Reading a Nanobody Interface on an NlpC/P60 Domain, One Mutation at a Time

The site studied here poses a mixed chemical problem. Its centre is a helix with a greasy face of small and medium side chains, which rewards close nonpolar packing. Around that face sit a polar asparagine, a tyrosine and histidine pair, and two arginines, all of which want polar or charged partners. A binder has to satisfy both demands at once, placing each kind of side chain where the surface calls for it.

The target is an NlpC/P60 domain-containing protein; domains of this family are best known as enzymes that cut bacterial cell-wall peptides. The binder is a nanobody, a single antibody domain that makes most of its contacts through three loops, CDR1, CDR2 and CDR3. No binding has been measured in the laboratory: the structures and the effects of every mutation are computed predictions.

Target sequence: MLAAVAKTDAADAKPAAVQADDQAASPADTITDLRKALIALAMNLRDVRYVRGGHSPTTGFDCSGFVRYVFAHAIGVQLPTNSASQFLAGLKVKRADMKPGDLVFFHTSGRRQRITHVGIYISNGRFIHAPTYGKTVQISSLDEAYWAKRFVGAKRPEGMLALAGHNG
Starting nanobody sequence: QVQLQESGGGLVQSGGSLRLSCAASRNISSFSSMGWYRQAPGNQRELVASILSSGVTDYVDSVKGRFTISRDIAENTVYLQMNSLNPEDTAVYYCKGQIEIGGDYDDYWGKGTQVTVSS

The two are predicted to dock like this:
């Protein structure tokens, strides 16, 4: 039951010897494992400071730097450097169809059509993000008035689907 | 209920090595991730290395190539092999386990072990 993603790690990562083993995971099972990896790493990064232009846990994160770091380090997928480009690069996802690891986008400056913020969707309306100066990587909710009012839409990064064997 | 116990810290000369261990009171396969954090005096606790349930590892840049996180599922233990230590690695090192239940994530922390690297 091994995912199709690059599985090398510095650890002795072999599970106990398994049924039927060396079978390639199906694309659906592989995508589920990628989503789990994204959220687990994102959760490890809670409380890292917001820093404008920040790209790492050591220097701190801004919103798009956090998302980019998580995708690169959890699953080896490179995303664009800012939230607006991340929005343009993904496949549209209806709110009812969001899954863990999908990106949620907002306008947080005075222009409703301009993407200025991004987070990683978890479940049940919750997302994790680097919100703003003076705060840290934290969980917020799409059901909170501030974020509900500013929500633009959700996107599914194409690199994640390609890694799982969708669309080659 | 969930308990994590670190060991292996101590005093070591610059360039030396230490191996930290974190024994868990339950099957470590049940954690969505486990990891090592460190806190130097006057600093915030920071991630050093993590291993996800998938086996994927991650390291902060300052330790890449020098530190290796690993696990032994049969022994319910996570390790941090630290090589080429320098004084900037001096800190209290904490083990953390993360458990996911129904979309909720809970963290469990060890008490920490001191690592001191002399110049």
């Amino acid at each position: 039951m091994l995912a199709a993603v690059a599985k090398t790690d510095a650890a002795d990562a072999k599970p106990a010897a398994v049924q039927a083993d060396d079978q390639a995971a199906s694309p659906a099972d592989t995508i589920t494992d990628l989503r789990k990896a994204l959220i687990a790493l994102a959760m490890n990064l809670r409380d890292v400071r917001y820093v404008r232009g920040g790209h790492s846990p050591t220097t701190g994160f801004d919103c798009s730097g956090f998302v980019r770091y998580v995708f690169a380090h959890a699953i080896g997928v490179q995303l664009p450097t800012n939230s607006a480009s991340q929005f343009l690069a993904g496949l549209k996802v209806k709110r009812a169809d969001m899954k863990p690891g999908d990106l949620v986008f907002f306008h947080t400056s005075g222009r409703r059509q301009r993407i200025t913020h991004v987070g990683i969707y978890i479940s049940n309306g919750r997302f994790i993000h680097a919100p703003t100066y003076g705060k840290t990587v934290q969980i917020s909710s799409l059901d909170e008035a501030y974020w509900a009012k500013r929500f633009v839409g959700a996107k599914r990064p194409e690199g994640m689907l390609a890694l799982a064997g969708h669309n080659g | 209920q969930v308990q994590l116990q670190e060991s292996g810290g101590g005093l070591v000369q610059s360039g030396g090595s230490l191996r930290l261990s974190c024994a868990a009171s339950r099957n470590i396969s049940s954690f969505s991730s486990m990891g090592w954090y460190r806190q130097a005096p006057g600093n915030q606790r920071e991630l050093v290395a993590s291993i996800l349930s998938s086996g994927v590892t991650d390291y902060v840049d300052s330790v890449k190539g020098r530190f290796t996180i690993s696990r032994d599922i049969a022994e319910n233990t996570v390790y941090l092999q630290m090589n080429s230590l320098n004084p900037e690695d001096t800190a209290v090192y904490y083990c953390k386990g993360q458990i996911e239940i129904g979309g909720d994530y809970d963290d469990y922390w060890g008490k920490g072990t001191q690592v001191t690297v002399s110049s």

Residues are numbered sequentially along each chain, not by an antibody numbering scheme. In the starting model, the nanobody's Leu52 (CDR2) packs on the target's Ala37, Ala40 and Leu41, while its Tyr105 (CDR3) packs on the target's Ile39 and Met43. The binder's Ser33, Tyr37, Lys96 and Gln98 all hydrogen-bond to the target's Asn44. Binder Asp58 reaches the target's Tyr69 and His73, and binder Asp104 and Asp107 form salt bridges with the target's Arg126 and Arg46. This design is the first baseline. Each variant below is compared with the baseline of its moment, and its mutations are kept only if it becomes the new baseline.

1. The first variant carries D107I. Asp107 sits in CDR3 of the nanobody, where its negative charge forms a salt bridge with the target's Arg46. Isoleucine is of similar bulk but is nonpolar. Computed binding goes down by a large margin, and the baseline stays as it is. The model finds no reliable placement for the variant, so its new contacts cannot be read. The likely reason is that isoleucine leaves the arginine's positive charge without a partner.

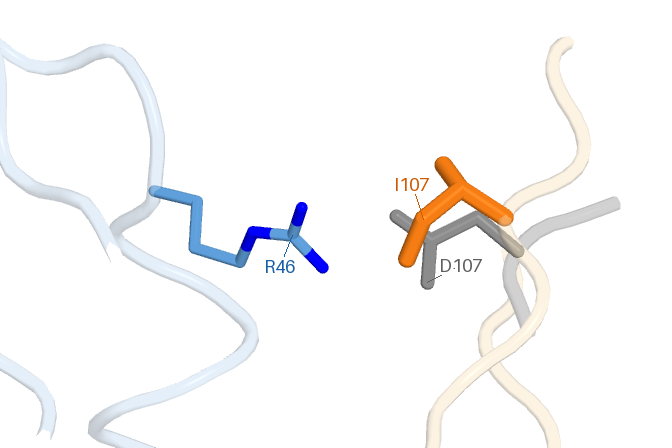
Close-up of D107I near the target's Arg46, with the old side chain in gray, the new one in orange and the target residue in blue. The close-ups each come from a single predicted structure, whose polar contacts are dashed; a bond that most other predictions lack is treated as absent in the text.

2. D58Y changes a CDR2 residue. The baseline's Asp58 hydrogen-bonds to the target's Tyr69 and His73 and also packs against His73. Tyrosine is much larger and aromatic, and carries no negative charge. The variant is predicted to bind more weakly, a plain loss, and the baseline is unchanged. Its pose is too uncertain to show what Tyr58 would touch. Losing the compact acidic group beside the tyrosine and histidine probably matters here.

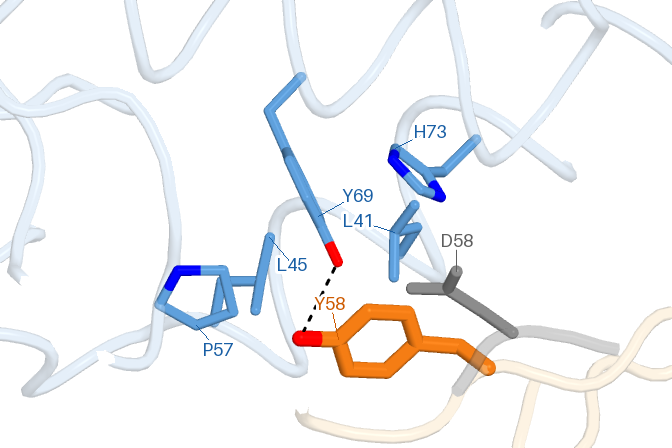
Close-up of D58Y with the target's Leu41, Leu45, Pro57, Tyr69 and His73.

3. L52K/S54R places two positive charges in CDR2. Leu52 packs on the target's Ala37, Ala40 and Leu41, whereas Ser54 has no steady partner on the target. The outcome is a large predicted loss, and neither mutation is carried forward. No dependable pose emerges, so the fate of either side chain is unknown. A charged lysine is a poor match for an alanine and leucine surface, which may contribute, but the pair does not separate its effect from that of Arg54.

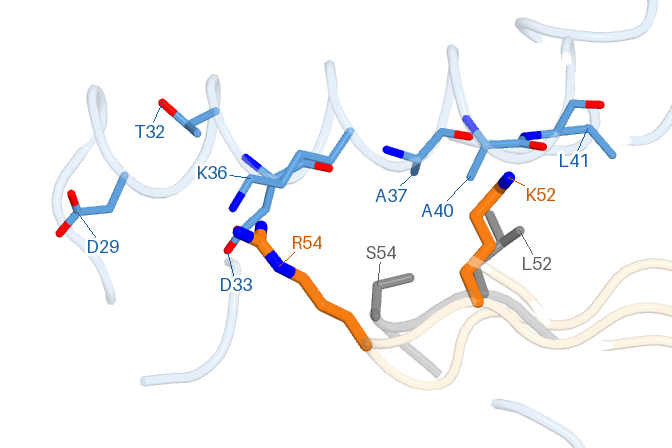
L52K/S54R laid onto the earlier design's pose, with target residues including Lys36, Ala37, Ala40 and Leu41.

4. Y105D tests CDR3. The baseline's Tyr105 lays its aromatic side chain against the target's Ile39 and Met43. Aspartate is smaller and negatively charged. This mutation is expected to reduce affinity greatly, and the baseline keeps its tyrosine. The model cannot place the variant with confidence. The simplest inference is that a charged side chain cannot replace an aromatic one against nonpolar neighbours.

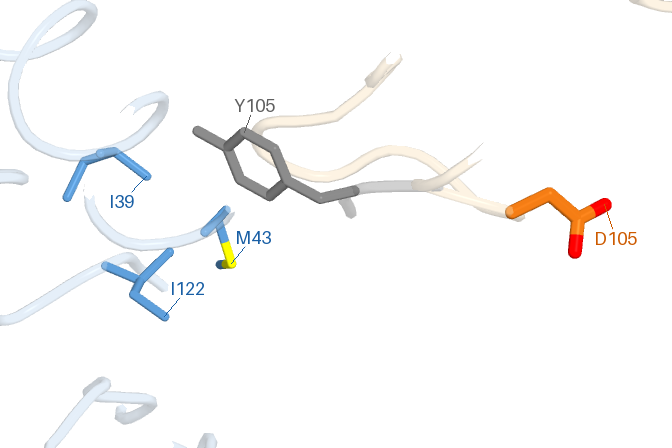
Y105D laid onto the earlier design's pose, with the target's Ile39, Met43 and Ile122.

5. S32K acts at the edge of the interface. Ser32, in CDR1, makes only slight contact with the target's Ala40. Lysine is long and positively charged. Computed binding falls far below that of the baseline, which therefore stands. Again there is no trustworthy pose from which to read contacts. The target's own Lys36 lies close by, so repulsion between like charges is a possible cause.

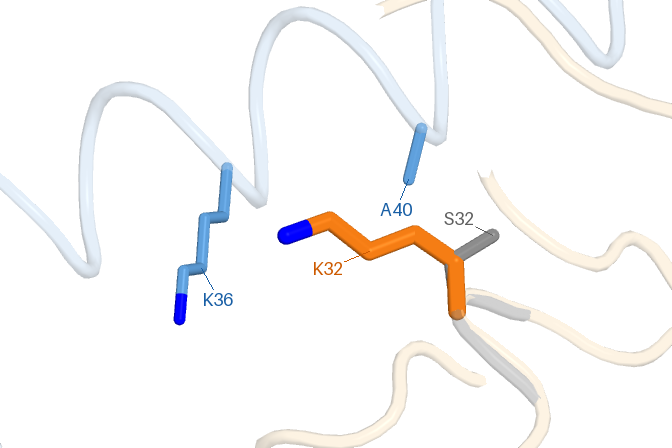
S32K laid onto the earlier design's pose, with the target's Lys36 and Ala40.

6. T57N/Y105F joins a CDR2 mutation to a CDR3 one. Thr57 lightly touches the target's Asp9, Ala10 and His73; Tyr105 packs on Ile39 and Met43 of the target. Phenylalanine keeps the aromatic ring but drops the hydroxyl. Computed binding is essentially level with the baseline, which is retained. Phe105 still packs on Ile39 and Met43, Asn57 has no steady contact, and the whole pose shifts. The preserved aromatic packing may explain why so little changes, though the two mutations are not separated.

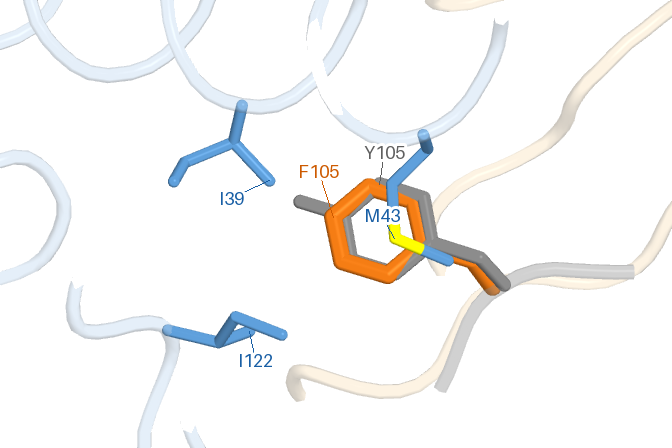
Close-up of Y105F with the target's Ile39, Met43 and Ile122.

7. L52R/G55A returns to CDR2. Leu52 fills the same nonpolar patch of target Ala37, Ala40 and Leu41, and Gly55 just brushes the target's Asp9. The variant is predicted to bind much more weakly, so both original residues remain. Its placement is unreliable and gives no new contacts to interpret. Arginine, like lysine, brings charge to a nonpolar patch, a likely handicap, although Ala55 changes at the same time.

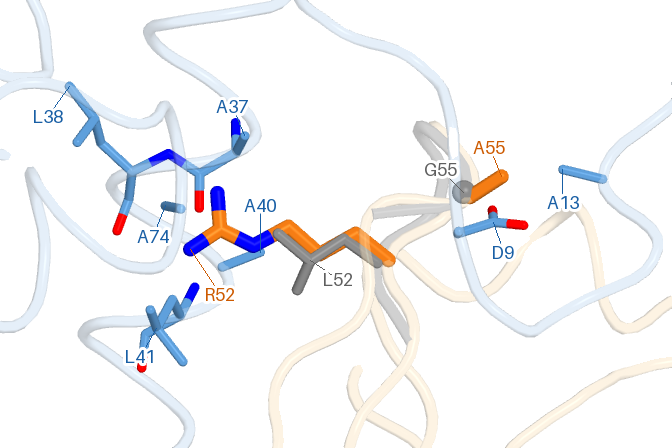
L52R/G55A laid onto the earlier design's pose, with target residues including Asp9, Ala37, Ala40 and Leu41.

8. D104R reverses a charge in CDR3. Asp104 forms a salt bridge with the target's Arg126, and arginine would present a positive charge to that positive residue. The model returns a large predicted gain, and D104R becomes part of the new baseline. Arg104 makes no steady contact with the target, and the salt bridge is gone. The contacts therefore do not explain the gain. They do show that a salt bridge visible in a model is not proof that its residue is the best choice.

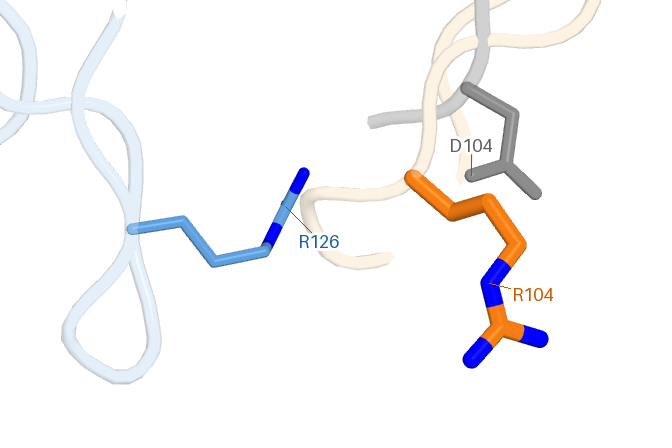
Close-up of D104R with the target's Arg126.

9. S50E/G55L is built on the Arg104 baseline. Ser50, in CDR2, lightly touches the target's Leu41 and Asn44; Gly55 now has no steady partner. Both replacements are larger, and glutamate is also charged. Computed binding goes down sharply, leaving the baseline in place. The variant has no confident placement. Added bulk, or a charge near Leu41, could be to blame, but the pair cannot say which mutation does the harm.

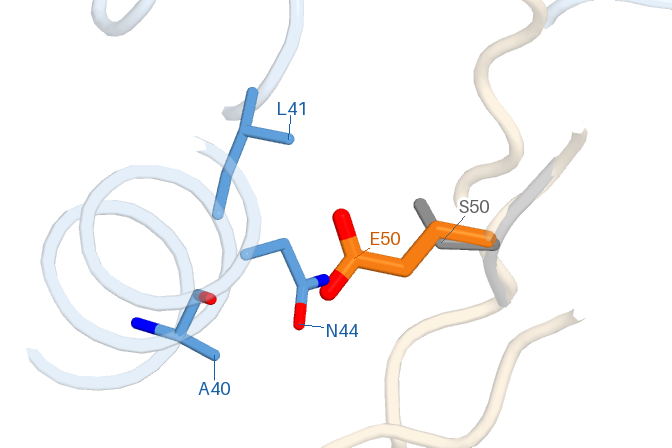
S50E/G55L laid onto the earlier design's pose, with the target's Ala40, Leu41 and Asn44.

10. S50Q/D58N makes two polar substitutions in CDR2. Ser50 has its light contact with target Leu41 and Asn44, while Asp58 hydrogen-bonds to and packs on the target's Tyr69 and His73. Asparagine is close to aspartate in size but neutral. A large predicted loss follows, and neither mutation is kept. The pose is not defined well enough to list contacts. The missing negative charge at 58 may count, as may the longer side chain at 50.

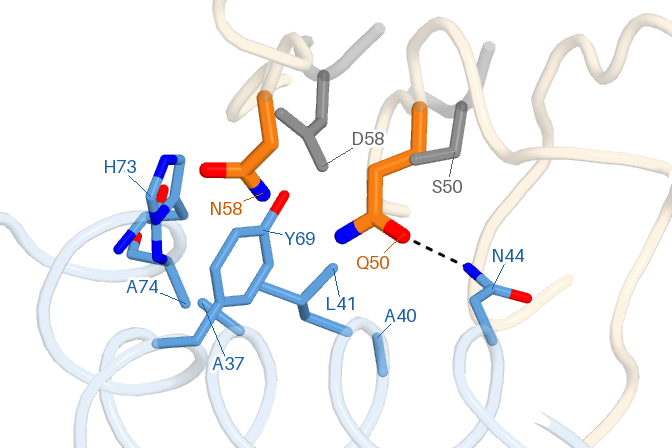
Close-up of S50Q/D58N with target residues including Leu41, Asn44, Tyr69 and His73.

11. D58G/Y59G strips two neighbouring CDR2 side chains. Asp58 holds its hydrogen bonds and packing with target Tyr69 and His73, and Tyr59 lightly touches Tyr69. Affinity is expected to be greatly reduced, so the baseline carries on unaltered. The model gives no firm pose. Glycine has no side chain to offer Tyr69 or His73, which is a reasonable explanation for the pair as a whole.

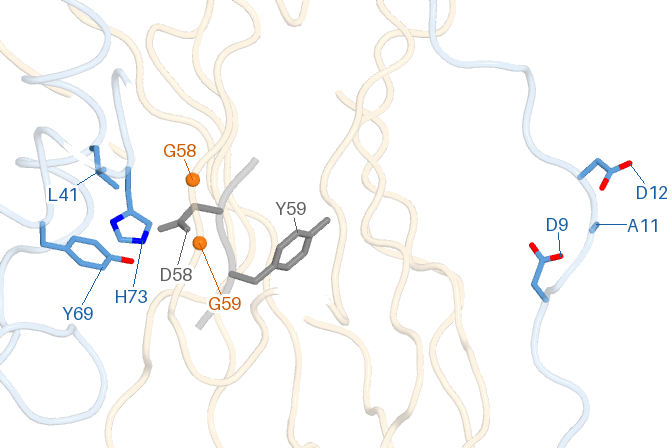
Close-up of D58G/Y59G with target residues including Leu41, Tyr69 and His73.

12. S54G/Y105F combines a residue without steady target contact, Ser54, with Tyr105, which packs on the target's Ile39 and Met43. Here the predicted loss is large, and the baseline is not replaced. Phe105 nevertheless packs on the same two residues, and Gly54 remains without a partner. The pose shifts, and binder Gln98 loses its hydrogen bond to the backbone of target Ala40. That loss may contribute, but it seems small for so large a drop. The Y105F combination in variant 6 came out level, with a different partner mutation and an earlier baseline, so phenylalanine alone cannot be blamed.

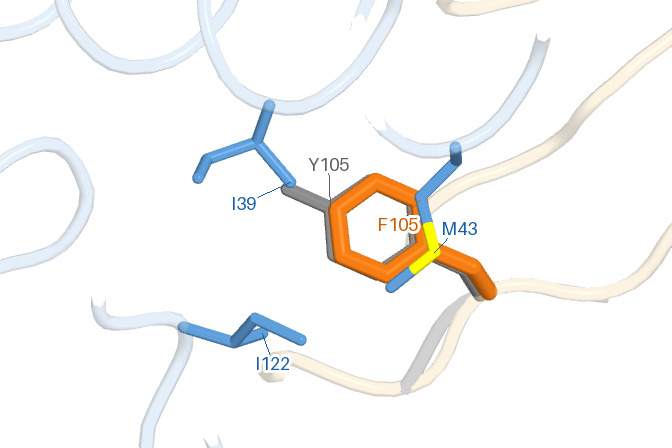
Close-up of Y105F, from the S54G/Y105F variant, with the target's Ile39, Met43 and Ile122.

13. S54N/Q98L changes CDR2 and CDR3 together. Ser54 has no steady contact. Gln98 packs on the target's Ala40 and hydrogen-bonds both to that residue's backbone and to Asn44. Leucine can make neither hydrogen bond. The variant is predicted to bind more tightly, a plain gain, and both mutations join D104R in the new baseline. Leu98 packs on target Ala40 and Met43, Asn54 lightly touches Ala37, and the pose shifts. Nonpolar packing at 98 may repay the lost hydrogen bonds, though the share due to Asn54 is unknown.

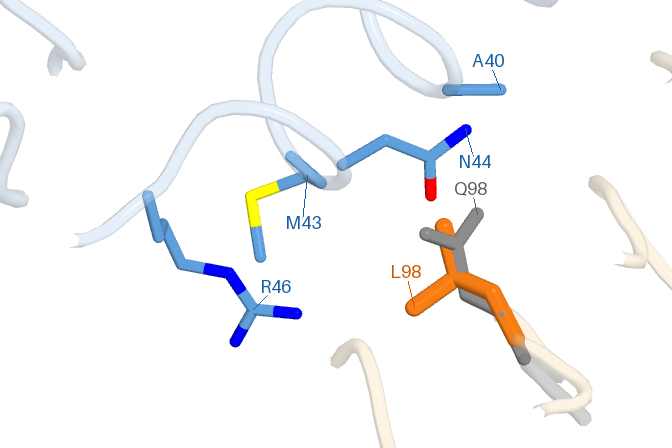
Close-up of Q98L with the target's Ala40, Met43, Asn44 and Arg46.

14. S32G/Y59A trims two peripheral side chains. Ser32 lightly touches the target's Ala40, and Tyr59 lightly touches Tyr69. Computed binding drops, a plain loss, and the baseline holds. Both shortened residues keep those slight contacts, but the pose shifts. Binder Ser50 gains a hydrogen bond to target Asn44, while Asp58 no longer packs on Leu41 or Tyr69. The weakened packing around Asp58 is a plausible cause, without showing which mutation brings it about.

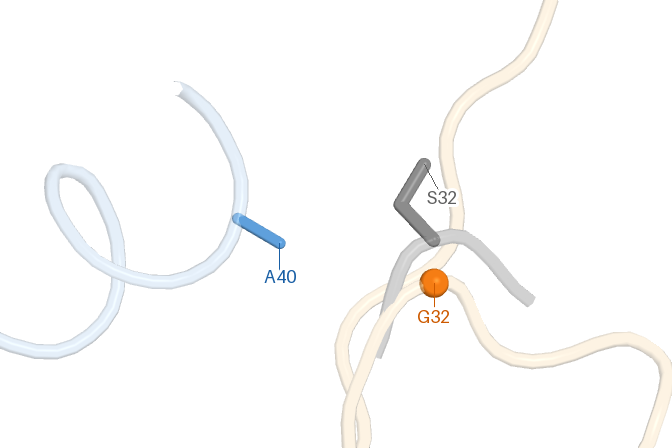
Close-up of S32G with the target's Ala40.

15. S33A/V56T removes one hydroxyl and adds another. Ser33, in CDR1, hydrogen-bonds to target Asn44; Val56, in CDR2, lightly touches His73 and Ala74. The prediction shows no meaningful change, and the baseline is kept. Ala33 only grazes Ala40 and Asn44, and Thr56 keeps the light contacts of valine. Elsewhere, binder Ser50 gains a hydrogen bond to Asn44 and binder Leu47 packs on target Leu45. These gains may offset the lost Ser33 bond.

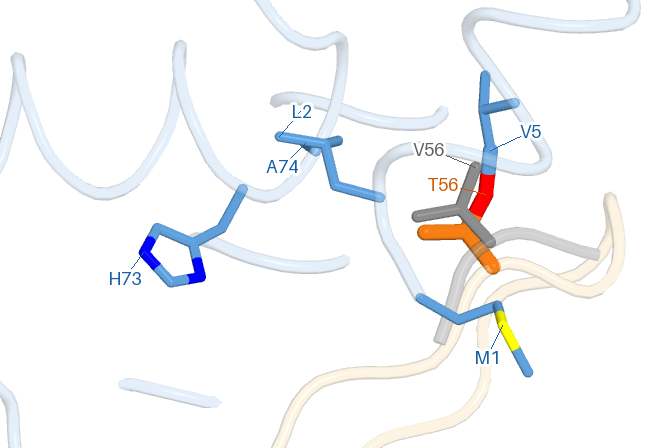
Close-up of V56T with target residues including Val5, His73 and Ala74.

16. D58L makes a single, informative swap. Asp58 packs on the target's Leu41, Tyr69 and His73 and hydrogen-bonds to the last two. Leucine is similar in size but nonpolar. The result is a large predicted loss, and aspartate stays in the baseline. Although the pose shifts, Leu58 still packs on all three target residues; what disappears is the hydrogen bonding. The inference is that position 58 needs its acidic group, not just something to fill the space.

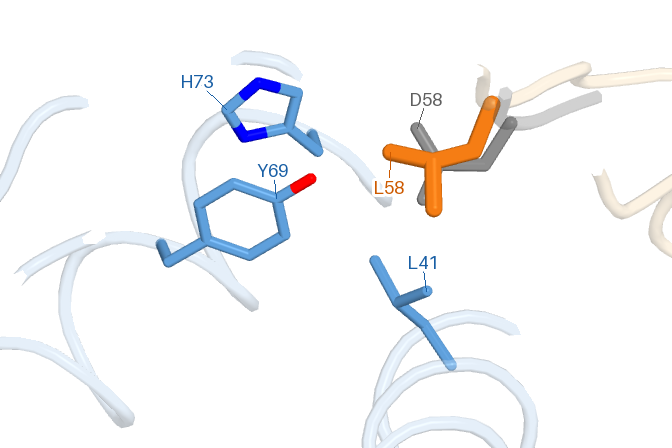
Close-up of D58L with the target's Leu41, Tyr69 and His73.

17. S32L/N54M enlarges two lightly engaged residues. Ser32 touches the target's Ala40, and Asn54 touches Ala37, both only slightly. Computed binding stays about where it was, and the baseline is not updated. Leu32 packs on target Lys36 and Ala40, Met54 packs on Asp33, and binder Ser50 gains a hydrogen bond to Asn44. Meanwhile Asp58 loses its packing on Leu41. Extra contact at the rim may simply be balanced by that loss.

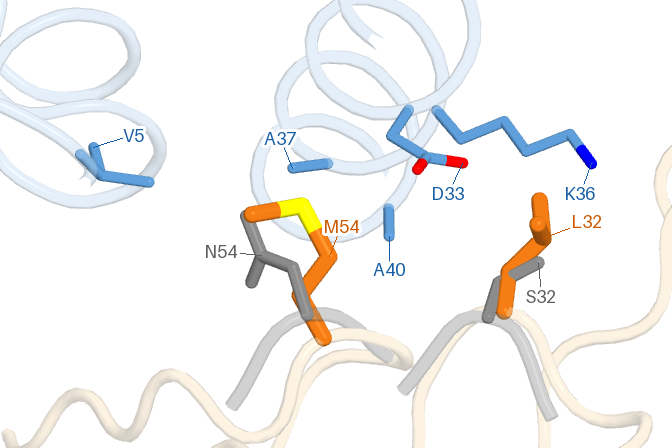
Close-up of S32L/N54M with target residues including Asp33, Lys36, Ala37 and Ala40.

18. L52Y/Y105L alters both main nonpolar anchors. Leu52 packs on the target's Ala37, Ala40 and Leu41; Tyr105 packs on Ile39, Met43 and Ile122. The variant is expected to have greatly reduced affinity, and the baseline remains. Tyr52 keeps Ala40 and Leu41 but loses Ala37, while Leu105 scarcely meets Ile39. The pose shifts, and Asp58 loses its packing on Leu41 and Tyr69 and its hydrogen bond to Tyr69, despite a new bond from Ser50 to Asn44. Poorer packing by the exchanged side chains probably contributes, but their effects are not separated.

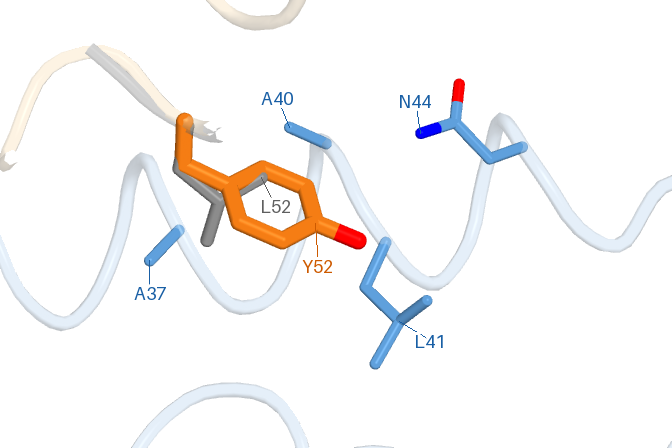
Close-up of L52Y, with the old binder laid onto the new pose, and the target's Ala37, Ala40, Leu41 and Asn44.

The best design overall is therefore variant 13, which carries S54N, Q98L and D104R. It is predicted to bind far more tightly than the starting nanobody, and the model places its interface with confidence.

Final nanobody sequence: QVQLQESGGGLVQSGGSLRLSCAASRNISSFSSMGWYRQAPGNQRELVASILSNGVTDYVDSVKGRFTISRDIAENTVYLQMNSLNPEDTAVYYCKGLIEIGGRYDDYWGKGTQVTVSS

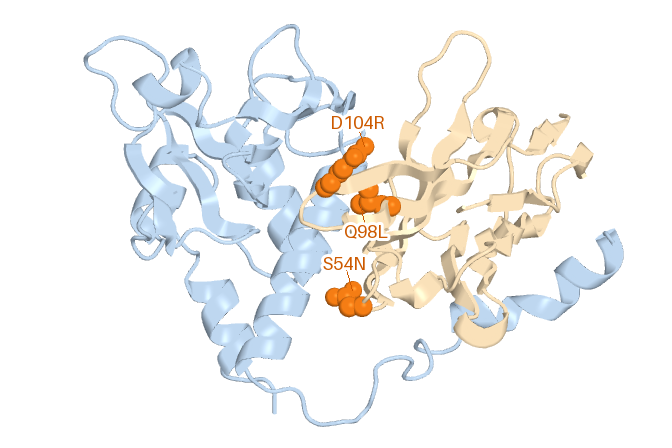
The whole final complex, with the target in pale blue, the binder in pale orange and the side chains that differ from the start as orange spheres.

What does this target want from a binder? The predictions favor nonpolar side chains over the helix face. Leucine at 52 suits target Ala37, Ala40 and Leu41; lysine, arginine and tyrosine there all appear in variants with large predicted losses, though always beside a second mutation. At 105, tyrosine suits Ile39, Met43 and Ile122. Aspartate alone is strongly disfavored, leucine loses most of the contact in a failed pair, and phenylalanine preserves packing but gives mixed results in combination. Leucine at 98 looks favorable over Ala40 and Met43, with the caveat that it arrived with S54N.

Around that face, the predictions favor specific charges. Aspartate at 58 serves Tyr69 and His73, and all four replacements tried there accompany predicted losses, two of them as single mutations. Aspartate at 107 should be kept opposite Arg46. At 104, arginine is strongly preferred to aspartate for reasons the contacts do not reveal.

Small residues look safest at 50, where glutamate and glutamine both appear in failed pairs. Lysine at 32 is best avoided, whereas leucine there is tolerated alongside N54M. The hydrogen bond from Ser33 to Asn44 seems replaceable, at least when V56T is also present. Binder Tyr37, Lys96 and Gly103 also make polar contacts in the final model, but they were never varied, so their importance remains open. The broader lesson is to match nonpolar surface with nonpolar side chains, keep the acids at 58 and 107, and treat each modelled contact as a clue, not a guarantee.